Mutating an antibody against a Listeria Knr4/Smi1-like protein

The target is a Knr4/Smi1-like domain-containing protein from Listeria, possibly a single domain of it. Its site spans strands, loops and a little helix, mixing charged side chains with hydrophobic ones.

Target sequence: MARNTKLARENGLSDAFIAIAEDGTGDLLCLRIGDSAELLREVYVWLHETCECEQIYRDLGEMIRMQE

Starting antibody Fv: VH: QVQLVQSGAEVKKPGASVKVSCKASGYNFTKQSIHWVRQAPGQGLEWMGTIHPKYGVTNYAQKFQGRVSMTRDTSTSTVYMELSSLRYEDTAVYYCARSRGIQNGSPSGPDVVLLDYWGQGTLVTVSS VL: QSVLTQPASVSGSPGQSITISCTGTSSDIGAYNYVSWYQQHPGKAPKLMIYENSKRPSGVSSRFSGSKSGNTASLTISGLQAEDEADYYCFSYGSDLGYVFGGGTKLTVL

The two are predicted to dock like this:
């Protein structure tokens, strides 16, 4: 996870995000770092081709529940 | 080019359901959310909800919770919006729109997606 | 529920500048949430004019500009033309993964 975040940031991922999973296409599921260096609860997808981020899950609990 | 093509106009009775389709082309359907927005005659735009085609996650405006269902079919690059228990005030043009996230994320706080391509709209008329 | 307040109508003469406001609260427009703006001509789907408060998509005239200060976003149209006569909507994050449009502003070009 730390290695994937560092590599992604070299390829356009904002310093405000930490990669937590890969989706199999080069895109990453991420958590956001808040202003006080805390991890925010929302889960985002980062699109490696465009460097765009979109929030998708309310929290890790939702992500886990929707995987089955 | 990116295109969203919606199903045709529908006339429904109160209490029925309607299912509107939105077929996407010209981009990778699984990469970007689709939003549904409606507009009653002479009224403004009203956000209804969103679906992410890859992850299947839906988020609905509270007003429509329990009456709206959004689904997708990745094999046909199509999303669907179904609205049940129709009322006269559900008469509106229903739009699908493709979202993009913020490039490199927002500096802080929740991201606001932008709706860069819109379908042509589908008129749903609820009348007795 | 979040509400984005826009004036119901504004008007201007060709060549003038006009500004359309969109006012929310600290929880929707505030310092953190981006705003986008949409133009809609009668019978047509909306068109994205401004995103991330002030950025223009390719193909949108530089006569359109956007800004945000505090809880208020503004769309400014300079060099007003007859074709600018339309409805304009702001759009932002509301709450709980939900979004909201402003009530819309009808721009009349006299």
């Amino acid at each position: 996870m730390a290695r994937n975040t560092k590599l992604a940031r070299e390829n356009g991922l904002s310093d405000a995000f930490i990669a937590i999973a890969e989706d199999g296409t080069g895109d990453l599921l991420c958590l956001r770092i808040g202003d006080s260096a805390e991890l925010l609860r929302e889960v985002y997808v980062w699109l490696h081709e465009t460097c765009e981020c979109e929030q998708i899950y309310r929290d890790l609990g939702e992500m886990i529940r929707m995987q089955e | 080019q990116v295109q969203l093509v919606q199903s045709g106009a529908e006339v429904k009775k109160p209490g029925a359901s309607v299912k509107v389709s939105c077929k996407a082309s010209g981009y990778n359907f699984t990469k970007q959310s689709i939003h549904w927005v409606r507009q009653a005659p002479g009224q403004g735009l009203e956000w209804m909800g969103t679906i992410h085609p890859k992850y299947g996650v839906t988020n609905y405006a509270q007003k429509f919770q329990g009456r709206v269902s959004m689904t997708r079919d990745t094999s046909t690059s199509t999303v669907y919006m179904e609205l049940s228990s129709l009322r006269y005030e559900d008469t509106a043009v229903y739009y699908c729109a493709r979202s993009r996230g913020i490039q490199n994320g927002s500096p802080s706080g929740p991201d606001v997606v932008l709706l860069d391509y819109w379908g042509q709209g589908t008129l749903v008329t609820v009348s007795s | 529920q979040s509400v984005l307040t826009q004036p119901a109508s504004v008007s201007g003469s060709p060549g003038q500048s006009i500004t359309i406001s969109c006012t929310g609260t600290s929880s929707d427009i505030g310092a953190y949430n981006y705003v986008s703006w949409y133009q809609q001509h009668p019978g047509k789907a909306p068109k994205l004019m401004i995103y991330e408060n002030s950025k223009r998509p390719s193909g949108v005239s530089s006569r359109f500009s956007g800004s945000k200060s505090g809880n208020t976003a503004s769309l400014t149209i300079s060099g007003l033309q007859a074709e600018d006569e339309a409805d304009y909507y702001c759009f932002s994050y509301g709450s709980d993964l939900g979004y909201v449009f402003g009530g819309g502003t009808k721009l009349t070009v006299l």

All structures and outcomes came from computation, and none was measured in the laboratory. Antibody residues are labelled heavy or light and numbered sequentially along each chain; unlabelled residues are the target's. Each mutant was made from, and compared with, the best design so far.

The first mutant, heavy V57Y in CDR-H2 with heavy R100E in CDR-H3, ranked far lower. Heavy V57 had rested against Y57 and M66, and heavy R100 had formed a salt bridge with E52. The mutant could not be placed reliably. Charge repulsion at E52 was a plausible cause, though the tyrosine may have contributed.

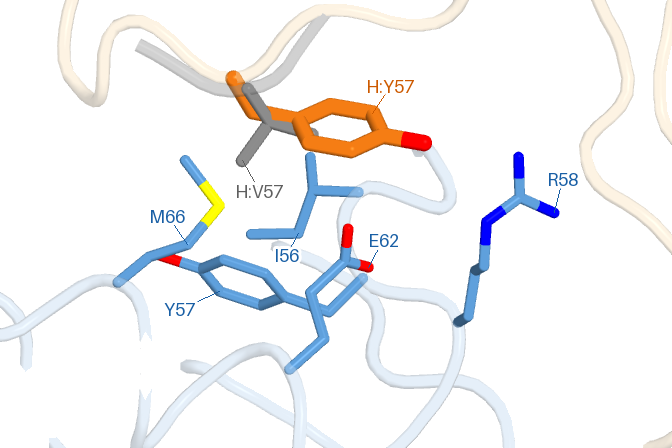
Heavy V57Y overlaid on the earlier pose near Y57 and M66, with the old side chain gray, the new one orange and target residues blue. The close-ups each come from a single predicted structure, whose polar contacts are dashed; only those that persist from model to model count as bonds in the text.

Heavy Y55K with heavy S108E was predicted to diminish binding sharply. In CDR-H2, heavy Y55 had hydrogen-bonded to D23 while lying against L29, V45 and I56; heavy S108 had only grazed R32 and D35. No dependable pose emerged. Lysine probably replaced the ring poorly on that hydrophobic patch, but it was not tested alone.

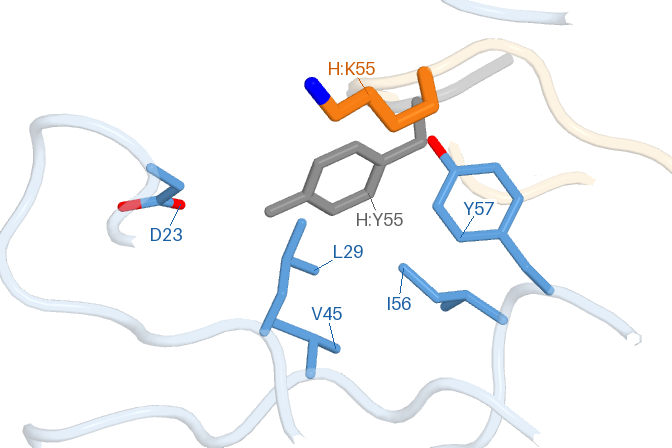
Heavy Y55K overlaid on the earlier pose near D23, L29, V45 and I56.

Heavy N59Y, in CDR-H2, ranked about level and was not kept. The asparagine's hydrogen bond to R58 gave way to packing on R58 and hydrogen bonds to E62 and the I56 backbone. Light L97 lost its packing on R58, so gains and losses may have cancelled.

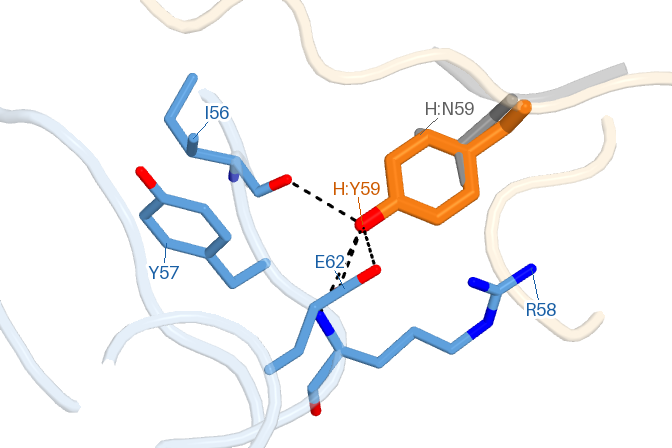
Heavy N59Y beside I56, R58 and E62.

Heavy G101L with heavy S108G, both in CDR-H3, was computed to be unfavorable. Heavy G101 had skimmed E52, C53 and E54, and heavy S108 was similarly peripheral. The new pose was uncertain; leucine may have crowded the strand, or glycine loosened the loop.

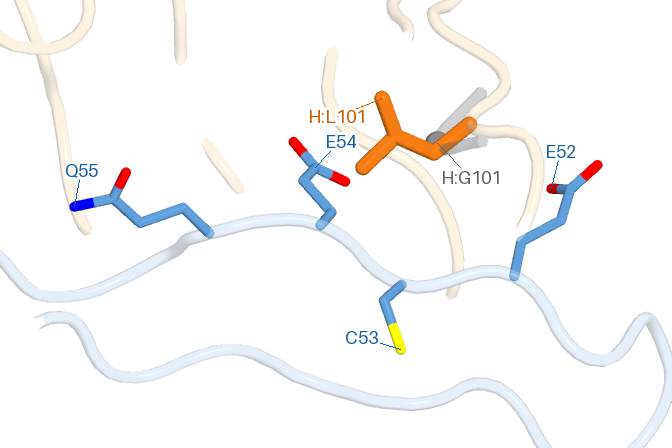
Heavy G101L near E52, C53 and E54.

Heavy S99H with heavy G101S was superior by the score, and both were carried forward. These CDR-H3 positions had made only glancing contact. Now both packed on E54, and the serine hydrogen-bonded with E52 and the C53 backbone. Heavy P107 gained contacts with A16 and R32, while heavy I102 and heavy Q103 lost hydrogen bonds. Polar side chains seemed to suit this acidic strand, though the credit could not be divided.

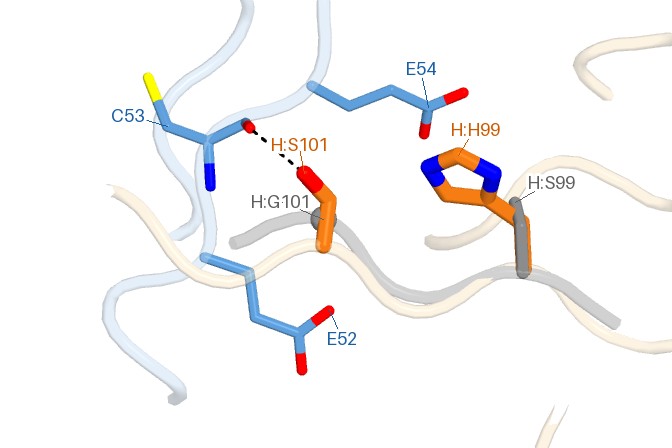
Heavy S99H and heavy G101S along E52, C53 and E54.

Heavy S33G with heavy P107F proved far inferior by the score. Heavy S33, in CDR-H1, had hydrogen-bonded to E54, while heavy P107 had packed on A16 and bonded through its backbone to R32. The model found no trustworthy arrangement. Losing the hydroxyl or exchanging rigid proline for a bulky aromatic could each have been responsible.

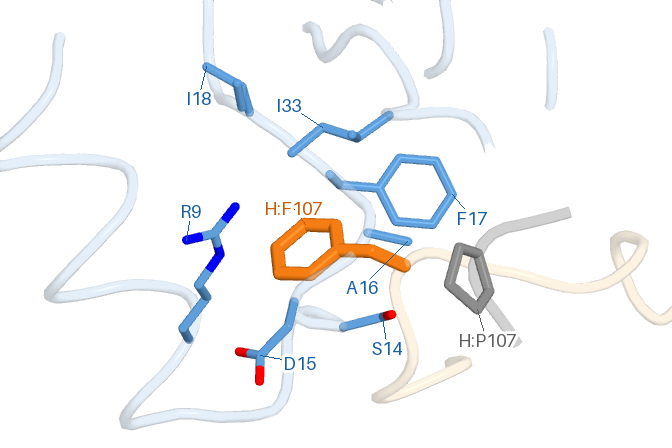
Heavy P107F overlaid on the earlier pose near A16, F17 and I33.

Heavy S106D was computed to be roughly neutral and was dropped. This CDR-H3 serine had only brushed A16 and R32. The aspartate came near the like-charged D35, apparently at little cost.

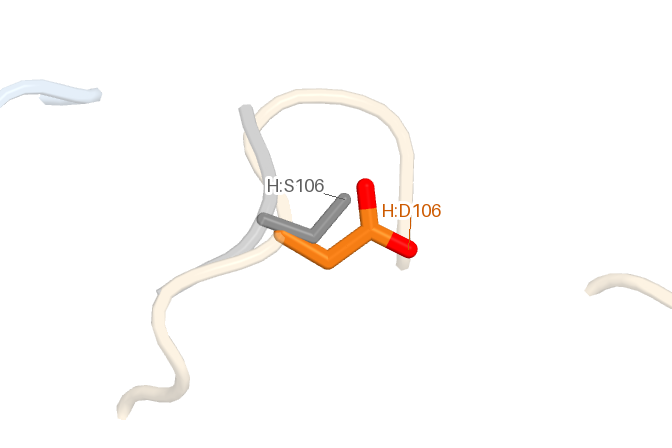
Heavy S106D, with no target residue near enough to draw.

Heavy N104R left the ranking about unchanged and was set aside. The asparagine had lain at the fringe by S14 and R32, and arginine merely grazed S14, finding no acidic partner. Heavy P107 lost its backbone hydrogen bond to R32.

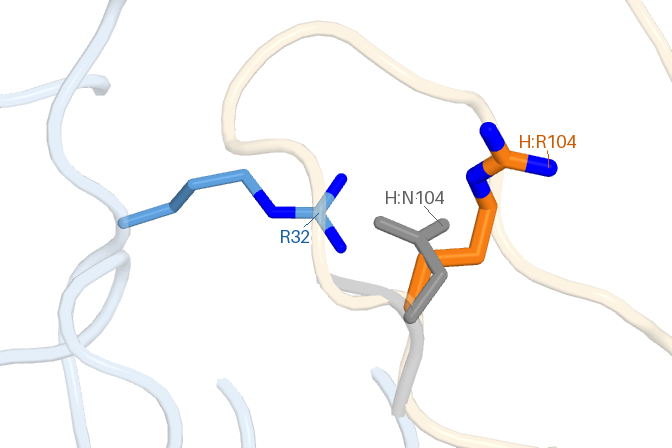
Heavy N104R near R32.

Heavy K54R with heavy G105D was predicted to boost binding, and both were retained. In CDR-H2, arginine preserved lysine's salt bridge with D23 and traded packing there for a hydrogen bond to its backbone. Heavy position 105 had no lasting contact before or after. The contacts pointed toward arginine, but an effect of aspartate on CDR-H3 shape could not be excluded.

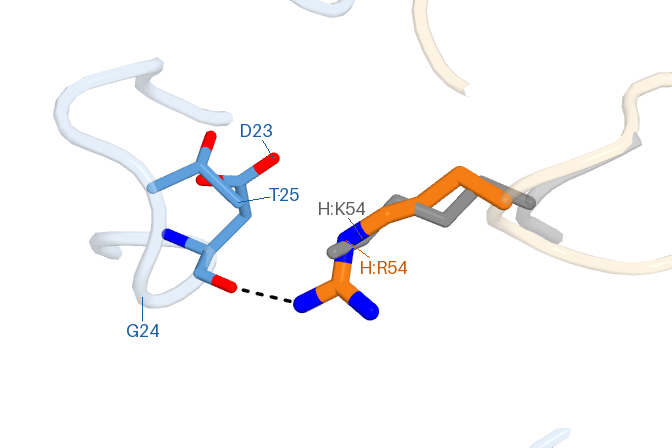
Heavy K54R beside D23 and T25.

Heavy K31H, in CDR-H1, ranked higher and joined the best design so far. Lysine had hydrogen-bonded to T25, formed a salt bridge with D27 and touched L47; histidine packed on L47 and E49. Heavy Q103 gained contacts with Y44 and the C53 backbone, while heavy D111 lost its salt bridge with R32 and heavy R54 its bond to the D23 backbone. The compact ring perhaps allowed a better overall fit, outweighing the lost charge pairs.

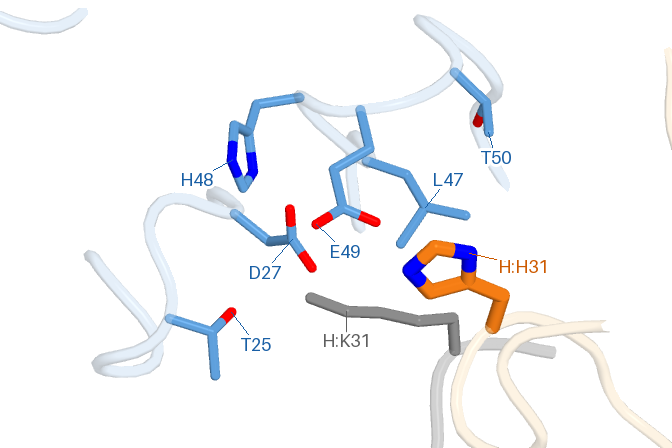
Heavy K31H among T25, D27, L47 and E49.

Heavy D111A with light D96S was computed to be strongly unfavorable. Heavy D111, in CDR-H3, had packed against and hydrogen-bonded to Y44; light D96, in CDR-L3, had held R58 by a salt bridge and a backbone hydrogen bond. Both replacements were almost out of contact, the antibody shifted, and heavy Q103 lost its hold on F17, Y44 and C53. At least one aspartate probably served as an anchor.

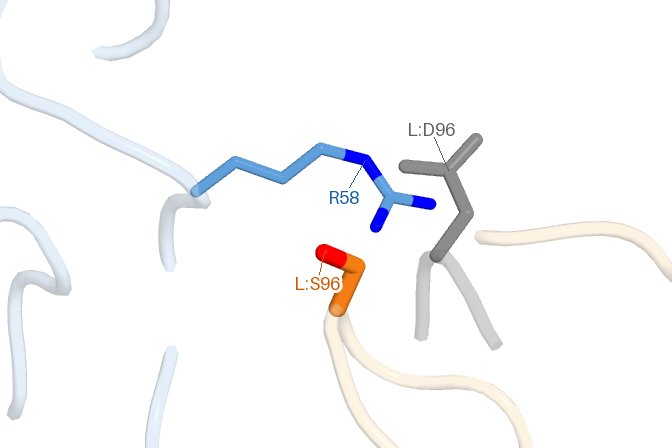
Light D96S beside R58.

Heavy H31K with heavy H99S, restoring two starting residues, ranked much lower. Lysine left L47 and E49 to rejoin T25 and D27, while serine lost histidine's packing on E54. Heavy Q103 also let go of Y44 and the C53 backbone. This agreed with the earlier preference for heavy H31, although the share due to heavy position 99 remained unknown.

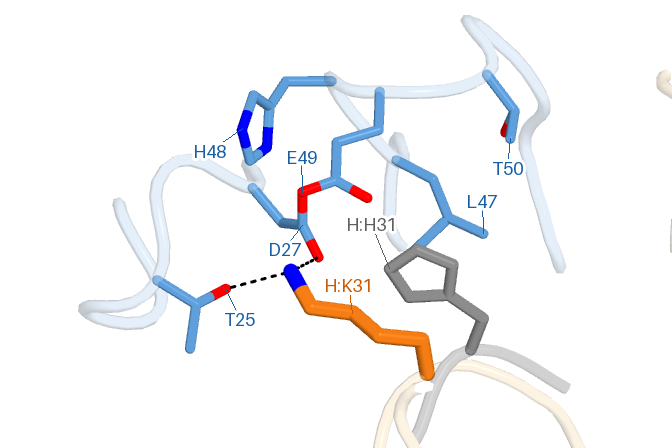
Heavy H31K among T25, D27, L47 and E49.

Heavy Q32Y, in CDR-H1, was computed to be favorable and was adopted. Glutamine had scarcely reached L47, E52 and E54. Tyrosine packed on L47 and E52 and hydrogen-bonded to E52, and heavy H31 gained a hydrogen bond to E49. A ring tipped with a hydroxyl seemed well matched to a leucine lying beside a carboxylate.

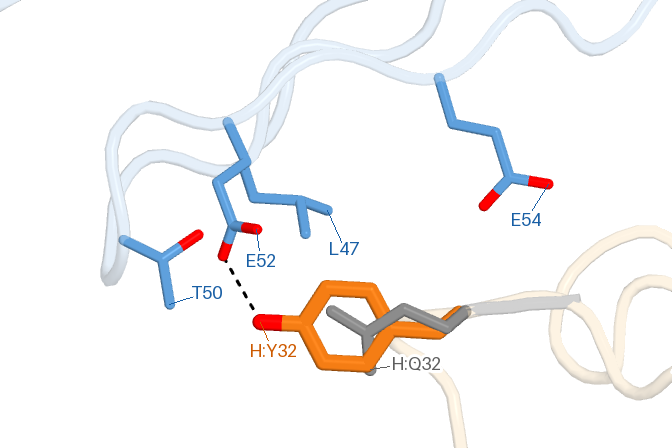
Heavy Q32Y beside L47, E52 and E54.

Heavy R100A was predicted to diminish binding greatly. Alanine could not supply arginine's salt bridge with E52, and the pose became unreliable. As a lone mutation, it showed how much the modelled complex depended on this side chain.

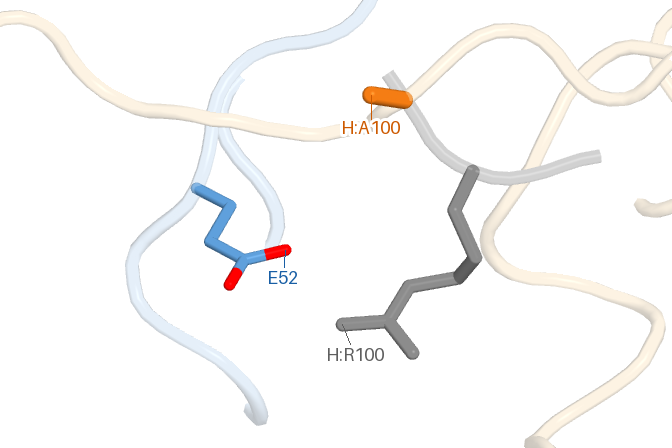
Heavy R100A near E52.

Heavy R100E also ranked far lower, with no convincing pose. It replaced the same bridging arginine with a charge that would repel E52. Since alanine had also fared badly, losing arginine seemed explanation enough, even without repulsion.

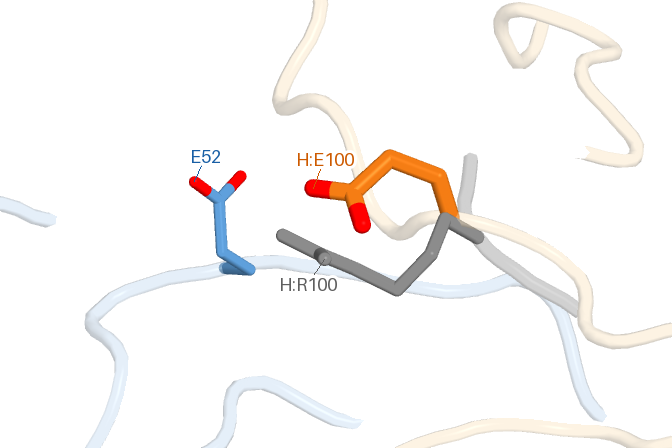
Heavy R100E near E52.

Heavy Y32F with heavy N104W was markedly inferior by the score. Phenylalanine still packed on L47 and E52 but lacked the hydrogen bond. Tryptophan packed on R32, and the backbone bond at that position moved from R32 to S14. Heavy Q103 lost Y44 and its bond to C53, and heavy P107 lost R32. The missing hydroxyl, a disturbed CDR-H3, or both could have accounted for the drop.

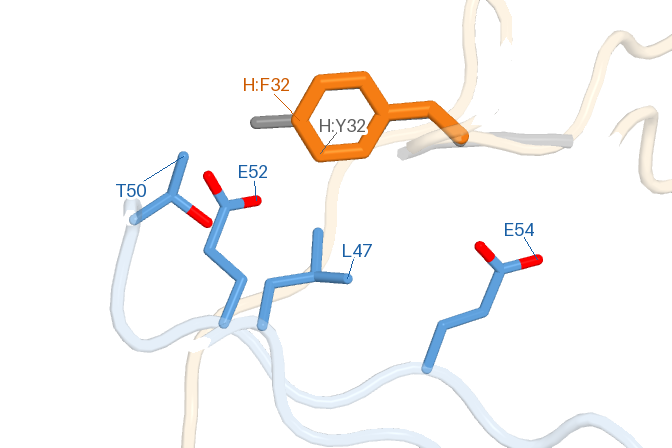
Heavy Y32F beside L47 and E52.

Heavy H52R with heavy H99A was computed to be highly unfavorable. Heavy H52, in CDR-H2, had leaned on I56, and heavy H99 on E54. No pose could be trusted afterward. A long, charged arginine may have fitted badly against isoleucine, while alanine was probably too short to reach E54.

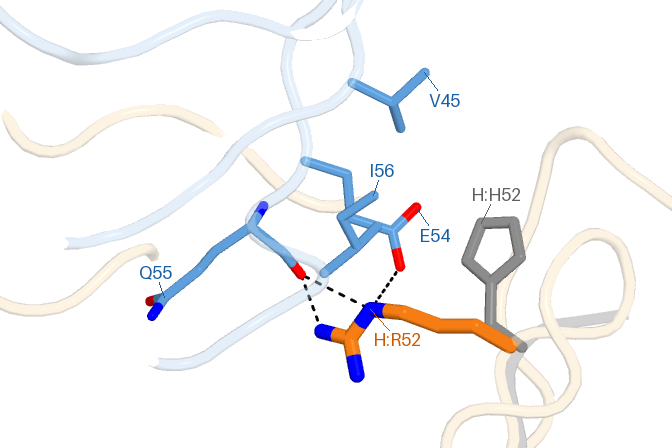
Heavy H52R near V45, E54 and I56.

Heavy H52R with heavy R100Y ranked far lower too. It changed the residues that had met I56 and E52, and the placement was again doubtful. Losing heavy R100 had been costly on its own, so this mutant said little about heavy H52R.

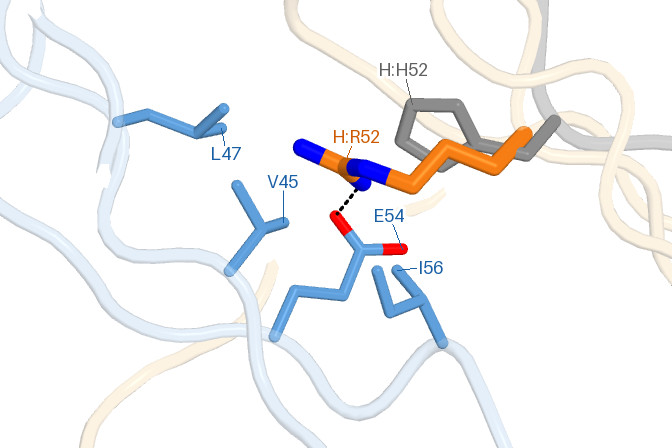
Heavy H52R near V45, L47, E54 and I56.

The best design overall carried heavy K31H, Q32Y, K54R, S99H, G101S and G105D, with the light chain unchanged. It ranked far higher than the start, and its interface was predicted with confidence.

Final sequence: VH: QVQLVQSGAEVKKPGASVKVSCKASGYNFTHYSIHWVRQAPGQGLEWMGTIHPRYGVTNYAQKFQGRVSMTRDTSTSTVYMELSSLRYEDTAVYYCARHRSIQNDSPSGPDVVLLDYWGQGTLVTVSS VL: QSVLTQPASVSGSPGQSITISCTGTSSDIGAYNYVSWYQQHPGKAPKLMIYENSKRPSGVSSRFSGSKSGNTASLTISGLQAEDEADYYCFSYGSDLGYVFGGGTKLTVL

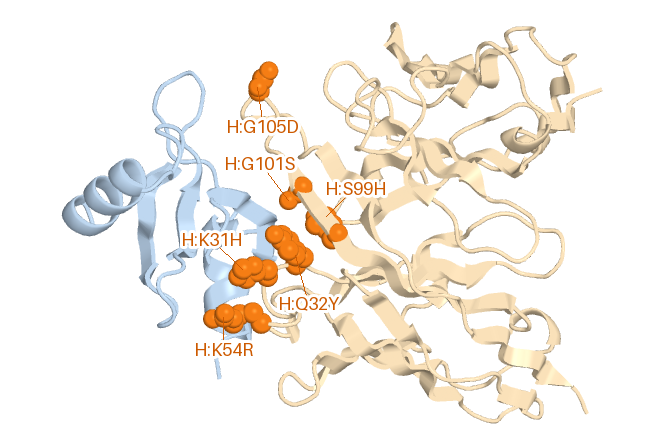
The final complex, with the target pale blue, the antibody pale orange and side chains that differ from the start as orange spheres.

For this target, the predictions favored heavy R100 paired with E52, and rings at heavy H31 and heavy Y32 that covered L47 while hydrogen-bonding to E49 and E52. These preferences rested on single mutations.

Paired mutations suggested, less firmly, polar side chains at heavy positions 33, 99 and 101 along C53 and E54, a positive charge at heavy 54 for D23, and heavy Y55 and heavy H52 on the hydrophobic patch around I56. They also supported keeping heavy D111 for Y44 and light D96 for R58.

The predictions weighed most clearly against removing or reversing the charge at heavy 100. They gave more tentative warnings against charged residues on the hydrophobic patch and bulky hydrophobic ones in CDR-H3, and showed no gain from adding charge at heavy 104 or 106.